A helical minibinder against a MarR family regulator

A cysteine, lying among hydrophobic side chains and near two histidines, marks the site considered here. The target is a DNA-binding MarR family transcriptional regulator from Actinomycetes, possibly one domain of it, and the binder is a 70-residue miniprotein of three helices. All structures and binding effects come from computation, not measurement.

Target sequence: MGSVADALVHISRLVDRVFADVAREQGLTPQQVHLLCLVDTGAIGMKELAEALDLEKSSLTGLVDRVARRGLITRIPDDHDRRACRVTVTDEGARVSAICHREIIRRLEALADHMADADKETLAKLAAQLSDEPDAVAAPVHTGRIHTGQK

Starting binder sequence: MSEEEERRELEEELRTGYFIFLHIYAFTGGKSKKVFRKLFKKMFKKIKEKADEEFKDIVEKYEEKFLKLL

Co-folded model of the target and the binder:
């Protein structure tokens, strides 16, 4: 029978497929969509972008050049250092980003369309209980994790 | 559009932005928590600036909720 780990991997692949399908339909790779959606929030410096995308400088430069060639993003001068640049979205990039946002959430919600509303609510509640950072402060009193005032 | 529809669309925008940023963060192995907290705040600020005054509290509540989950 499937374990919790099997279920988590299954869900992860479903989510990745949604992102991949939406990107492909816009003529982009998933990583190009990641870049586009990040800069759509406002101009971001190259160093910060490299860190956010976990990319070496040369790899980021290539990624930015490819997306900029599509007319979706552009480089602008950094307010604090004229020799540095920031990356921002163009009008066309904002339009494509909005399409990606709408399609991603629509398809993520559609994954559960066959489920009863109560089951969807249970899934969301149980997923929210998952953690990658155990509450080490509550460890001295393990019953404190079921305590309503945990802080 | 009705006030209820506006609220629903705002909440959907907040959730979508959060989910996309979480997907990117997870793809990188969660290495850049500090950077992503900064980027989340920037996203919420942009959404809040666009929102009608009566809905700004909703954006603030979502920001607080989502930043706790990081």
């Amino acid at each position: 029978m499937g374990s919790v780990a099997d279920a988590l991997v299954h869900i992860s692949r479903l989510v990745d497929r949604v992102f991949a399908d939406v990107a492909r339909e816009q003529g982009l790779t998933p990583q190009q969509v990641h870049l586009l959606c990040l800069v759509d929030t406002g101009a971001i410096g190259m160093k910060e972008l490299a860190e956010a995308l976990d990319l070496e400088k040369s790899s980021l430069t290539g990624l930015v050049d490819r997306v900029a060639r599509r007319g979706l993003i552009t480089r602008i001068p950094d307010d604090h250092d004229r020799r540095a640049c920031r990356v921002t979205v163009t009008d066309e990039g904002a339009r494509v980003s909005a399409i990606c946002h709408r399609e991603i959430i629509r398809r993520l919600e559609a994954l559960a369309d066959h489920m009863a509303d109560a089951d969807k609510e249970t899934l969301a509640k149980l997923a929210a209980q998952l953690s990658d950072e155990p509450d080490a402060v509550a460890a001295p009193v393990h019953t404190g994790r079921i305590h309503t005032g945990q802080k | 559009m009705s006030e209820e529809e506006e609220r629903r669309e705002l909440e959907e925008e907040l959730r979508t932005g959060y989910f996309i940023f979480l997907h990117i963060y997870a793809f990188t192995g969660g290495k850049s928590k500090k950077v992503f907290r900064k980027l989340f705040k920037k996203m919420f600020k942009k959404i809040k600036e666009k929102a009608d005054e009566e809905f700004k509290d909703i954006v603030e509540k979502y920001e607080e909720k989502f930043l706790k989950l990081l």

The binder's first helix runs past target I105, H101, C37 and H34, and its second covers target D40 to A52. Each step makes replacements in the template, the best binder so far.

The first step, T16G with H23Y, computes as roughly flat for binding against the starting template. In the first helix, G16 gives up the threonine's packing against target H101 and only grazes I105. Y23 keeps the hydrogen bond to target D16 and the contact with target F19, loses the bond to H34, and reaches V15. Gains and losses may cancel, and the template stands.

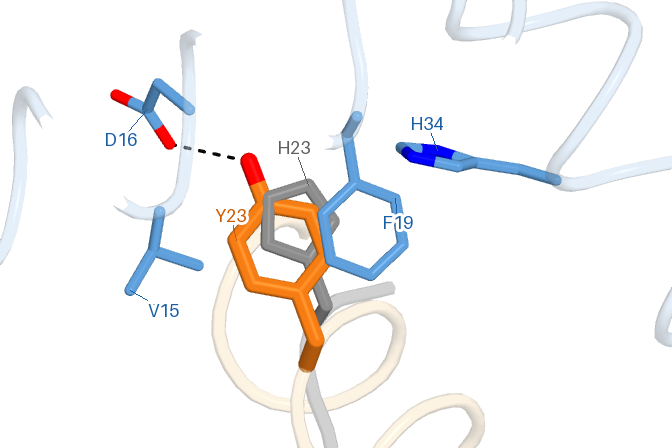
H23Y beside target V15, D16, F19 and H34, with the old side chain gray, the new one orange and target residues blue. Only one of the repeated predictions is pictured each time, with dashes for its possible hydrogen bonds; the discussion ignores those that don't recur across predictions.

Given E12L and K31S, predicted binding stays about level. L12 rests against target I105 as the glutamate did, while S31, in the loop after the first helix, loses the lysine's salt bridge to target D54. Either that bridge matters little or the leucine compensates. Neither replacement is kept.

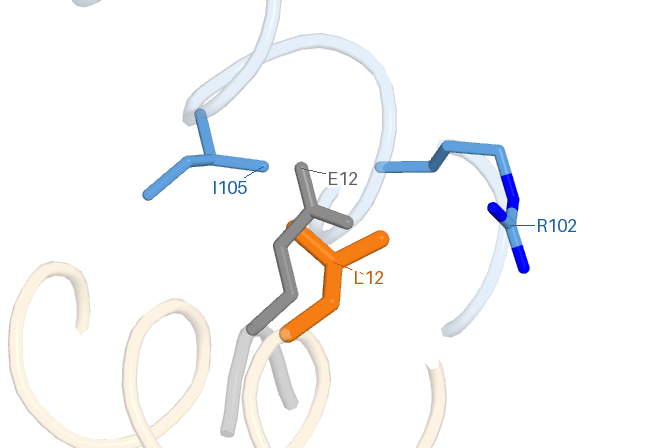
E12L with target R102 and I105.

On this prediction, E12I with T16G would make binding stronger. I12 meets target I105 with a hydrocarbon side chain in place of an acid, G16 has little contact, and binder F19 gains target L108. Removing the threonine may let the first helix settle closer, although T16G brought no net gain alongside H23Y. Both replacements enter the template.

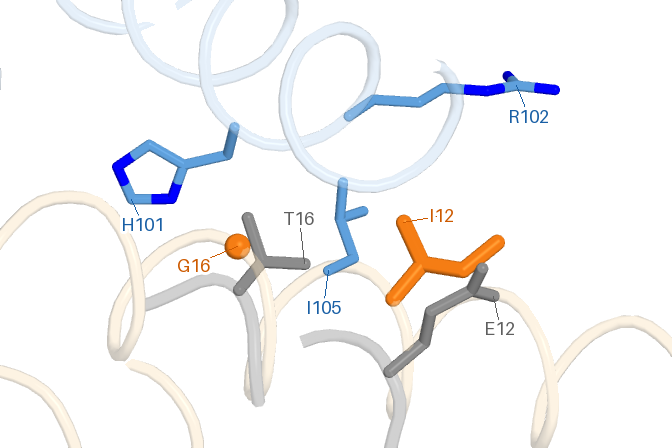
T16G and E12I with target H101, R102 and I105.

The computed outcome of I20T, H23Y, A26L and S32N is positive for binding. T20 stays against target C37, H101 and I104, leaves target F19, and adds a hydrogen bond to H101 that isoleucine cannot make. Y23 again trades target H34 for V15, the loop residue N32 preserves the bond to the target E51 backbone, and L26 makes no lasting contact. The binder shifts, parting I12 from target I105. The credit cannot be divided, and all four are carried forward.

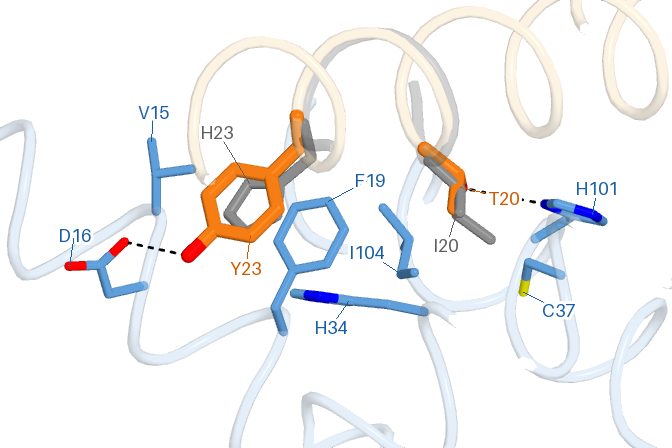
I20T and H23Y with target V15, D16, F19, H34, C37, H101 and I104.

With R7K, E9A and K42W, predicted binding drops sharply, and the binder can no longer be placed reliably. R7 has no regular partner in the template, but E9 forms a salt bridge with target R102, and K42, in the second helix, lies along target T41 and G42 and bonds to the A43 backbone. Alanine cannot pair with a charge, and tryptophan may not fit that loop. The template is unchanged.

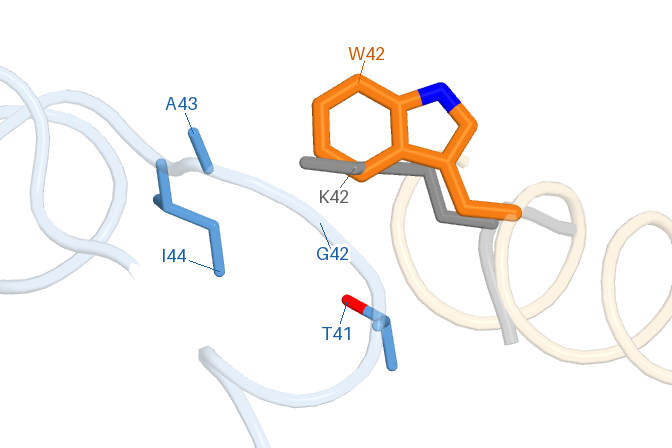
K42W with target T41, G42, A43 and I44.

F36M with F66P would, by prediction, make binding much weaker. M36 keeps the phenylalanine's contact with target A52 and adds L38, but binder F21 leaves target C37 and H101. Position 66 lies in the third helix, off the interface, where proline could disturb the fold. Either replacement may be responsible, and both are dropped.

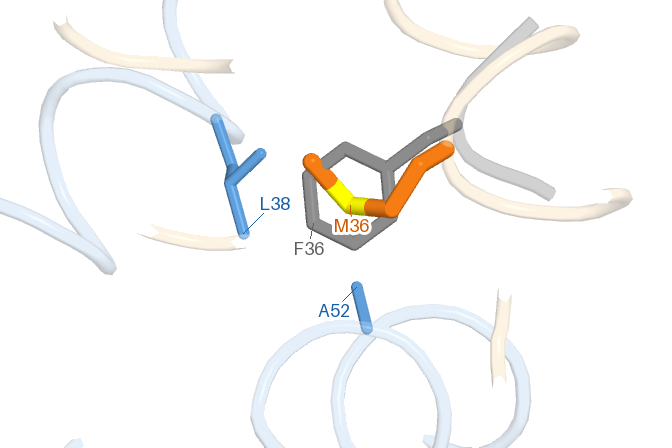
F36M with target L38 and A52.

Against the template, R15Y, M43I, K46P and L69N compute as strongly negative for binding, with no dependable arrangement of the complex. Tyrosine cannot reproduce R15's salt bridge to target E109. Proline forfeits K46's salt bridge and backbone bond to target D40 and probably distorts the second helix. M43 and L69 only brush the target beforehand, making them less obvious culprits. None is retained.

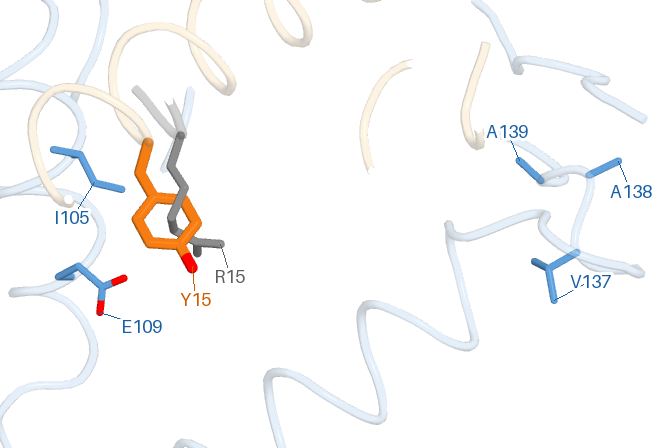
R15Y with target I105, E109, V137, A138 and A139.

Given T20S, F21W, F36M and L39Y, expected binding falls steeply, and the binder's position becomes uncertain. In the template, T20 and F21 cover target C37 and H101, F36 meets A52, and L39 meets I44. Enlarging two of these central side chains while trimming the others plausibly spoils the fit, so the template remains.

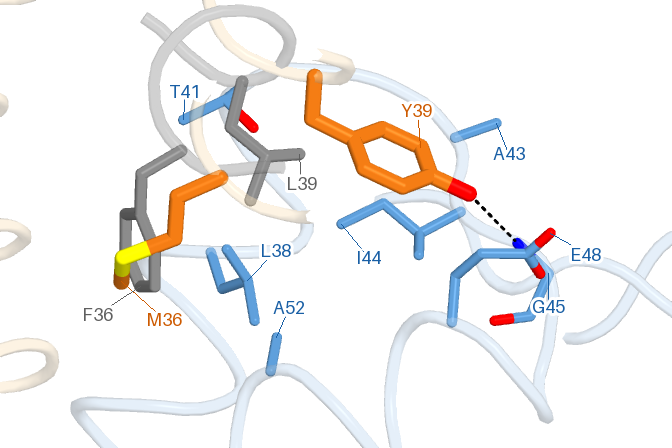
L39Y and F36M with target L38, T41, A43, I44, G45, E48 and A52.

On this prediction, F19W with Y62E would weaken binding. Binder W19 extends from target I105 to L108 and E109, but the binder shifts, and T20 loses its hydrogen bond to target H101. The larger ring may lever the first helix out of place, or E62, which does not contact the target, may unsettle the third helix. The pair is discarded.

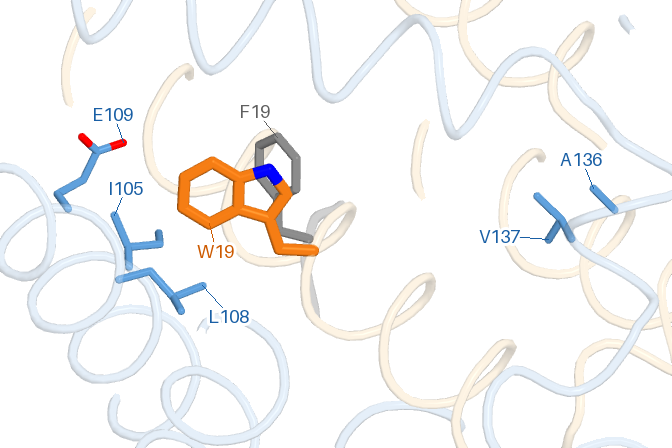
F19W with target I105, L108, E109, A136 and V137.

T28N with K65I gives a computed outcome that is about flat for binding. At the end of the first helix, N28 keeps the threonine's contact with target L53 and loses D54, while position 65 stays clear of the target. This edge of the interface appears to tolerate another small polar residue. The template stays as it is.

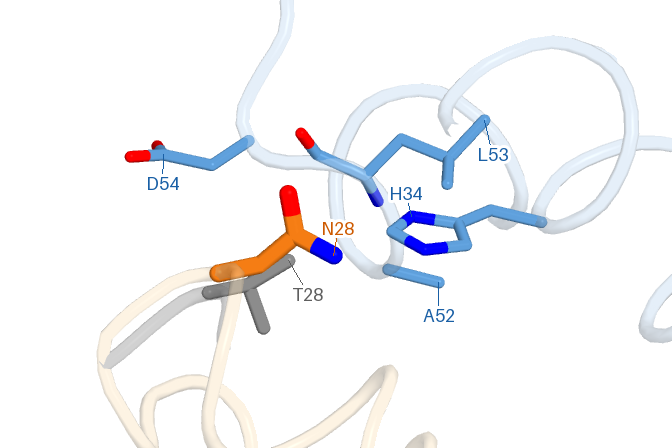
T28N with target H34, A52, L53 and D54.

Modelled binding drops with Y23Q and L39F. Q23 hydrogen-bonds to target H34 but surrenders the tyrosine's hold on V15 and D16. F39 spreads from target I44 to L38, E48 and A52, while binder K42 leaves target T41. The wider contact does not rescue the pair, perhaps because the ring crowds its neighbours, and neither is adopted.

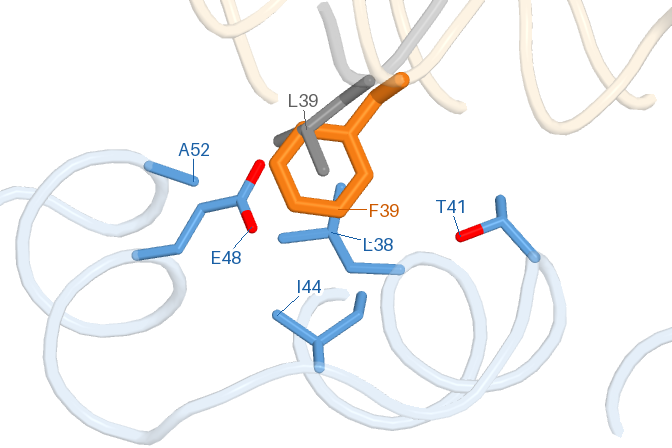
L39F with target L38, T41, I44, E48 and A52.

T20Y, K42Y, F66K and L69Y would make binding far weaker on this prediction, which finds no trustworthy placement for the binder. Tyrosine is probably too large for the space T20 occupies among target C37, H101 and I104, and another ring displaces the lysine that bonds to the target A43 backbone. The third-helix replacements alter residues with little or no target contact and might act through the fold. The template is retained.

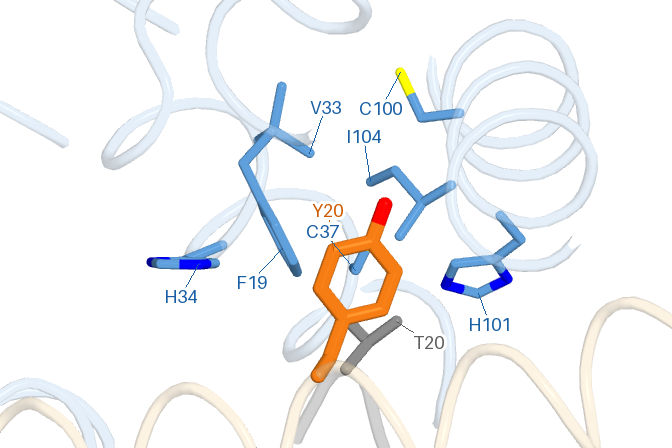
T20Y with target F19, V33, H34, C37, C100, H101 and I104.

Computed against the template, R7Q, Y18S and F21L are positive for binding. Positions 7 and 18 have no persistent target contact before or after. L21 keeps only target T41, where the phenylalanine also reached C37, L38 and H101. The contacts do not explain the gain, though a smaller side chain could relieve crowding. All three join the template.

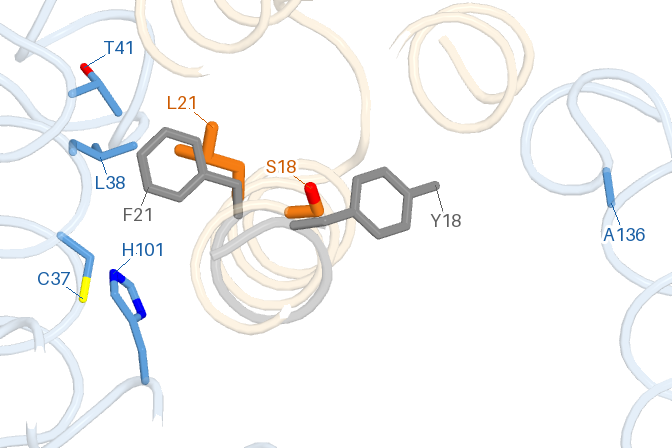
F21L and Y18S with target C37, L38, T41, H101 and A136.

Given F36L and M43R, predicted binding drops a long way. L36 scarcely reaches target L38 and A52, both of which the ring covered. R43 exchanges the methionine's packing against target T41 for a hydrogen bond to H101, bringing a charge into a largely nonpolar region. Either could be costly, and neither is kept.

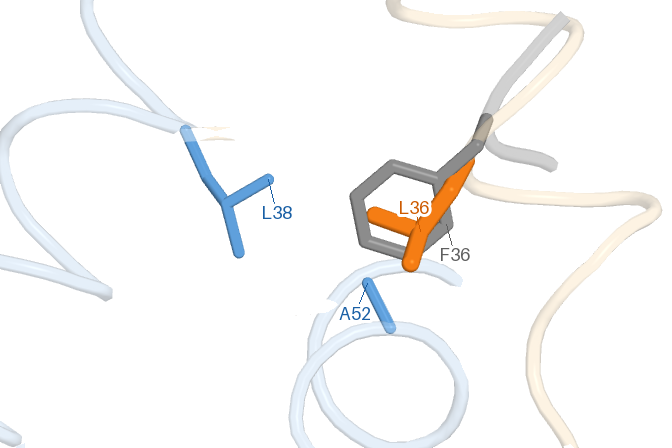
F36L with target L38 and A52.

By this prediction, F19L with L39W would leave binding much weaker. Binder L19 still meets target I105. W39 presses against target L38, I44 and E48, where the leucine sat lightly, and binder K42 loses target G42. As with F39, an aromatic residue here adds contact within a poorer design, which suggests limited room, although the loss of the ring at 19 may contribute. The template holds.

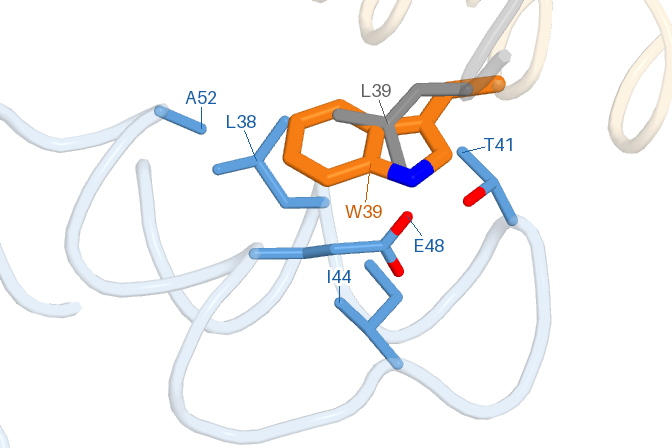
L39W with target L38, T41, I44, E48 and A52.

V35I with F36Y computes as positive for binding. In the second helix, I35 keeps target E51 and exchanges A52 for E48. Y36 preserves the ring's packing against target L38 and A52, and its hydroxyl can account for a new hydrogen bond to the A52 backbone. That bond plausibly helps, even as T20 loses its own to target H101. Both replacements pass into the template.

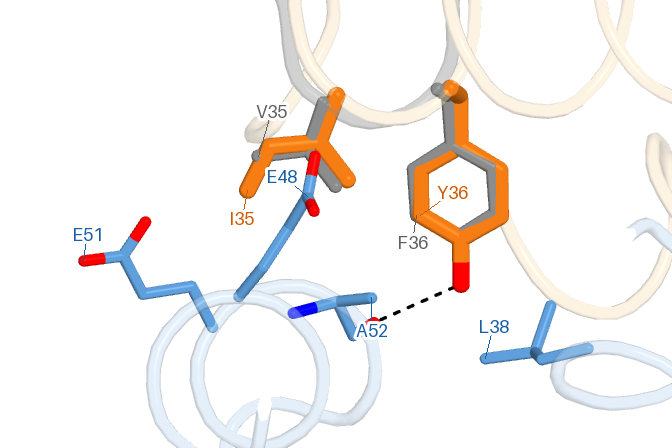
V35I and F36Y with target L38, E48, E51 and A52.

With I35Y and Y36I, expected binding falls heavily. Y35 meets the same target glutamates, E48 and E51, but I36 loses A52 and its backbone bond and hardly reaches L38. Binder T28 and N32 also lose their bonds to the target A52 and E51 backbones, respectively, though N32 picks up A52. A ring at 35 apparently cannot substitute for one at 36, and the pair is set aside.

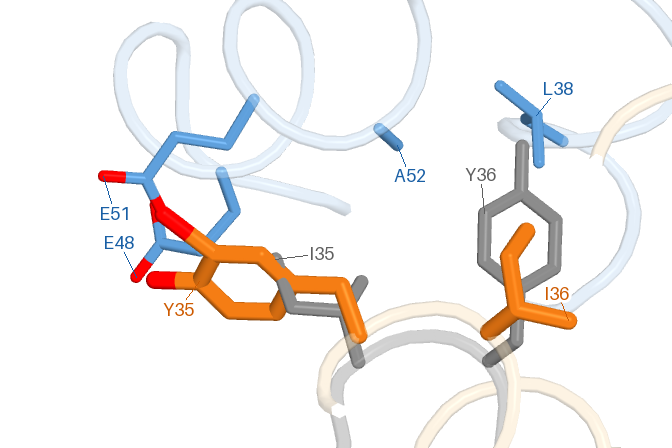
I35Y and Y36I with target L38, E48, E51 and A52.

The best design is therefore the template carrying R7Q, E12I, T16G, Y18S, I20T, F21L, H23Y, A26L, S32N, V35I and F36Y. Its predicted binding is far better than that of the starting binder, and its interface is modelled with confidence.

Final binder sequence: MSEEEEQRELEIELRGGSFTLLYIYLFTGGKNKKIYRKLFKKMFKKIKEKADEEFKDIVEKYEEKFLKLL

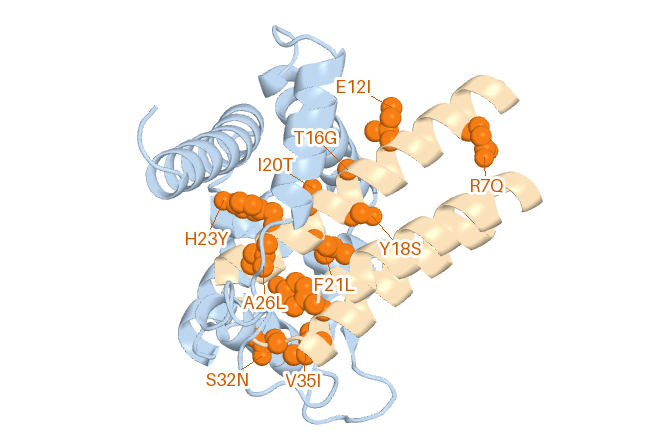
The final complex, with the target pale blue, the binder pale orange and the side chains that differ from the start as orange spheres.

Because replacements always come in groups, the preferences at single positions remain inferences. Along the first helix, the predictions favor isoleucine at 12 with glycine at 16, phenylalanine at 19 against target I105, a compact threonine at 20 against C37 and H101, and leucine at 21 beside T41. Tyrosine suits position 23, covering target V15 and F19 while bonding to D16, and I24 and F27 cover target H34. In the second helix, they favor isoleucine at 35, a modest aliphatic residue at 39, and above all a ring at 36 over target L38 and A52, with tyrosine also able to bond to the backbone there.

Around this core, the favored design keeps E9, R15 and K38 opposite target R102, E109 and E48, and K42 and K46 bonded to the target backbone at A43 and D40. The predictions argue against aliphatic side chains at 36, aromatic ones at 20, 39 or 42, and proline within the helices. Added contact alone is a poor guide at this site, where a close fit appears to count for more than bulk.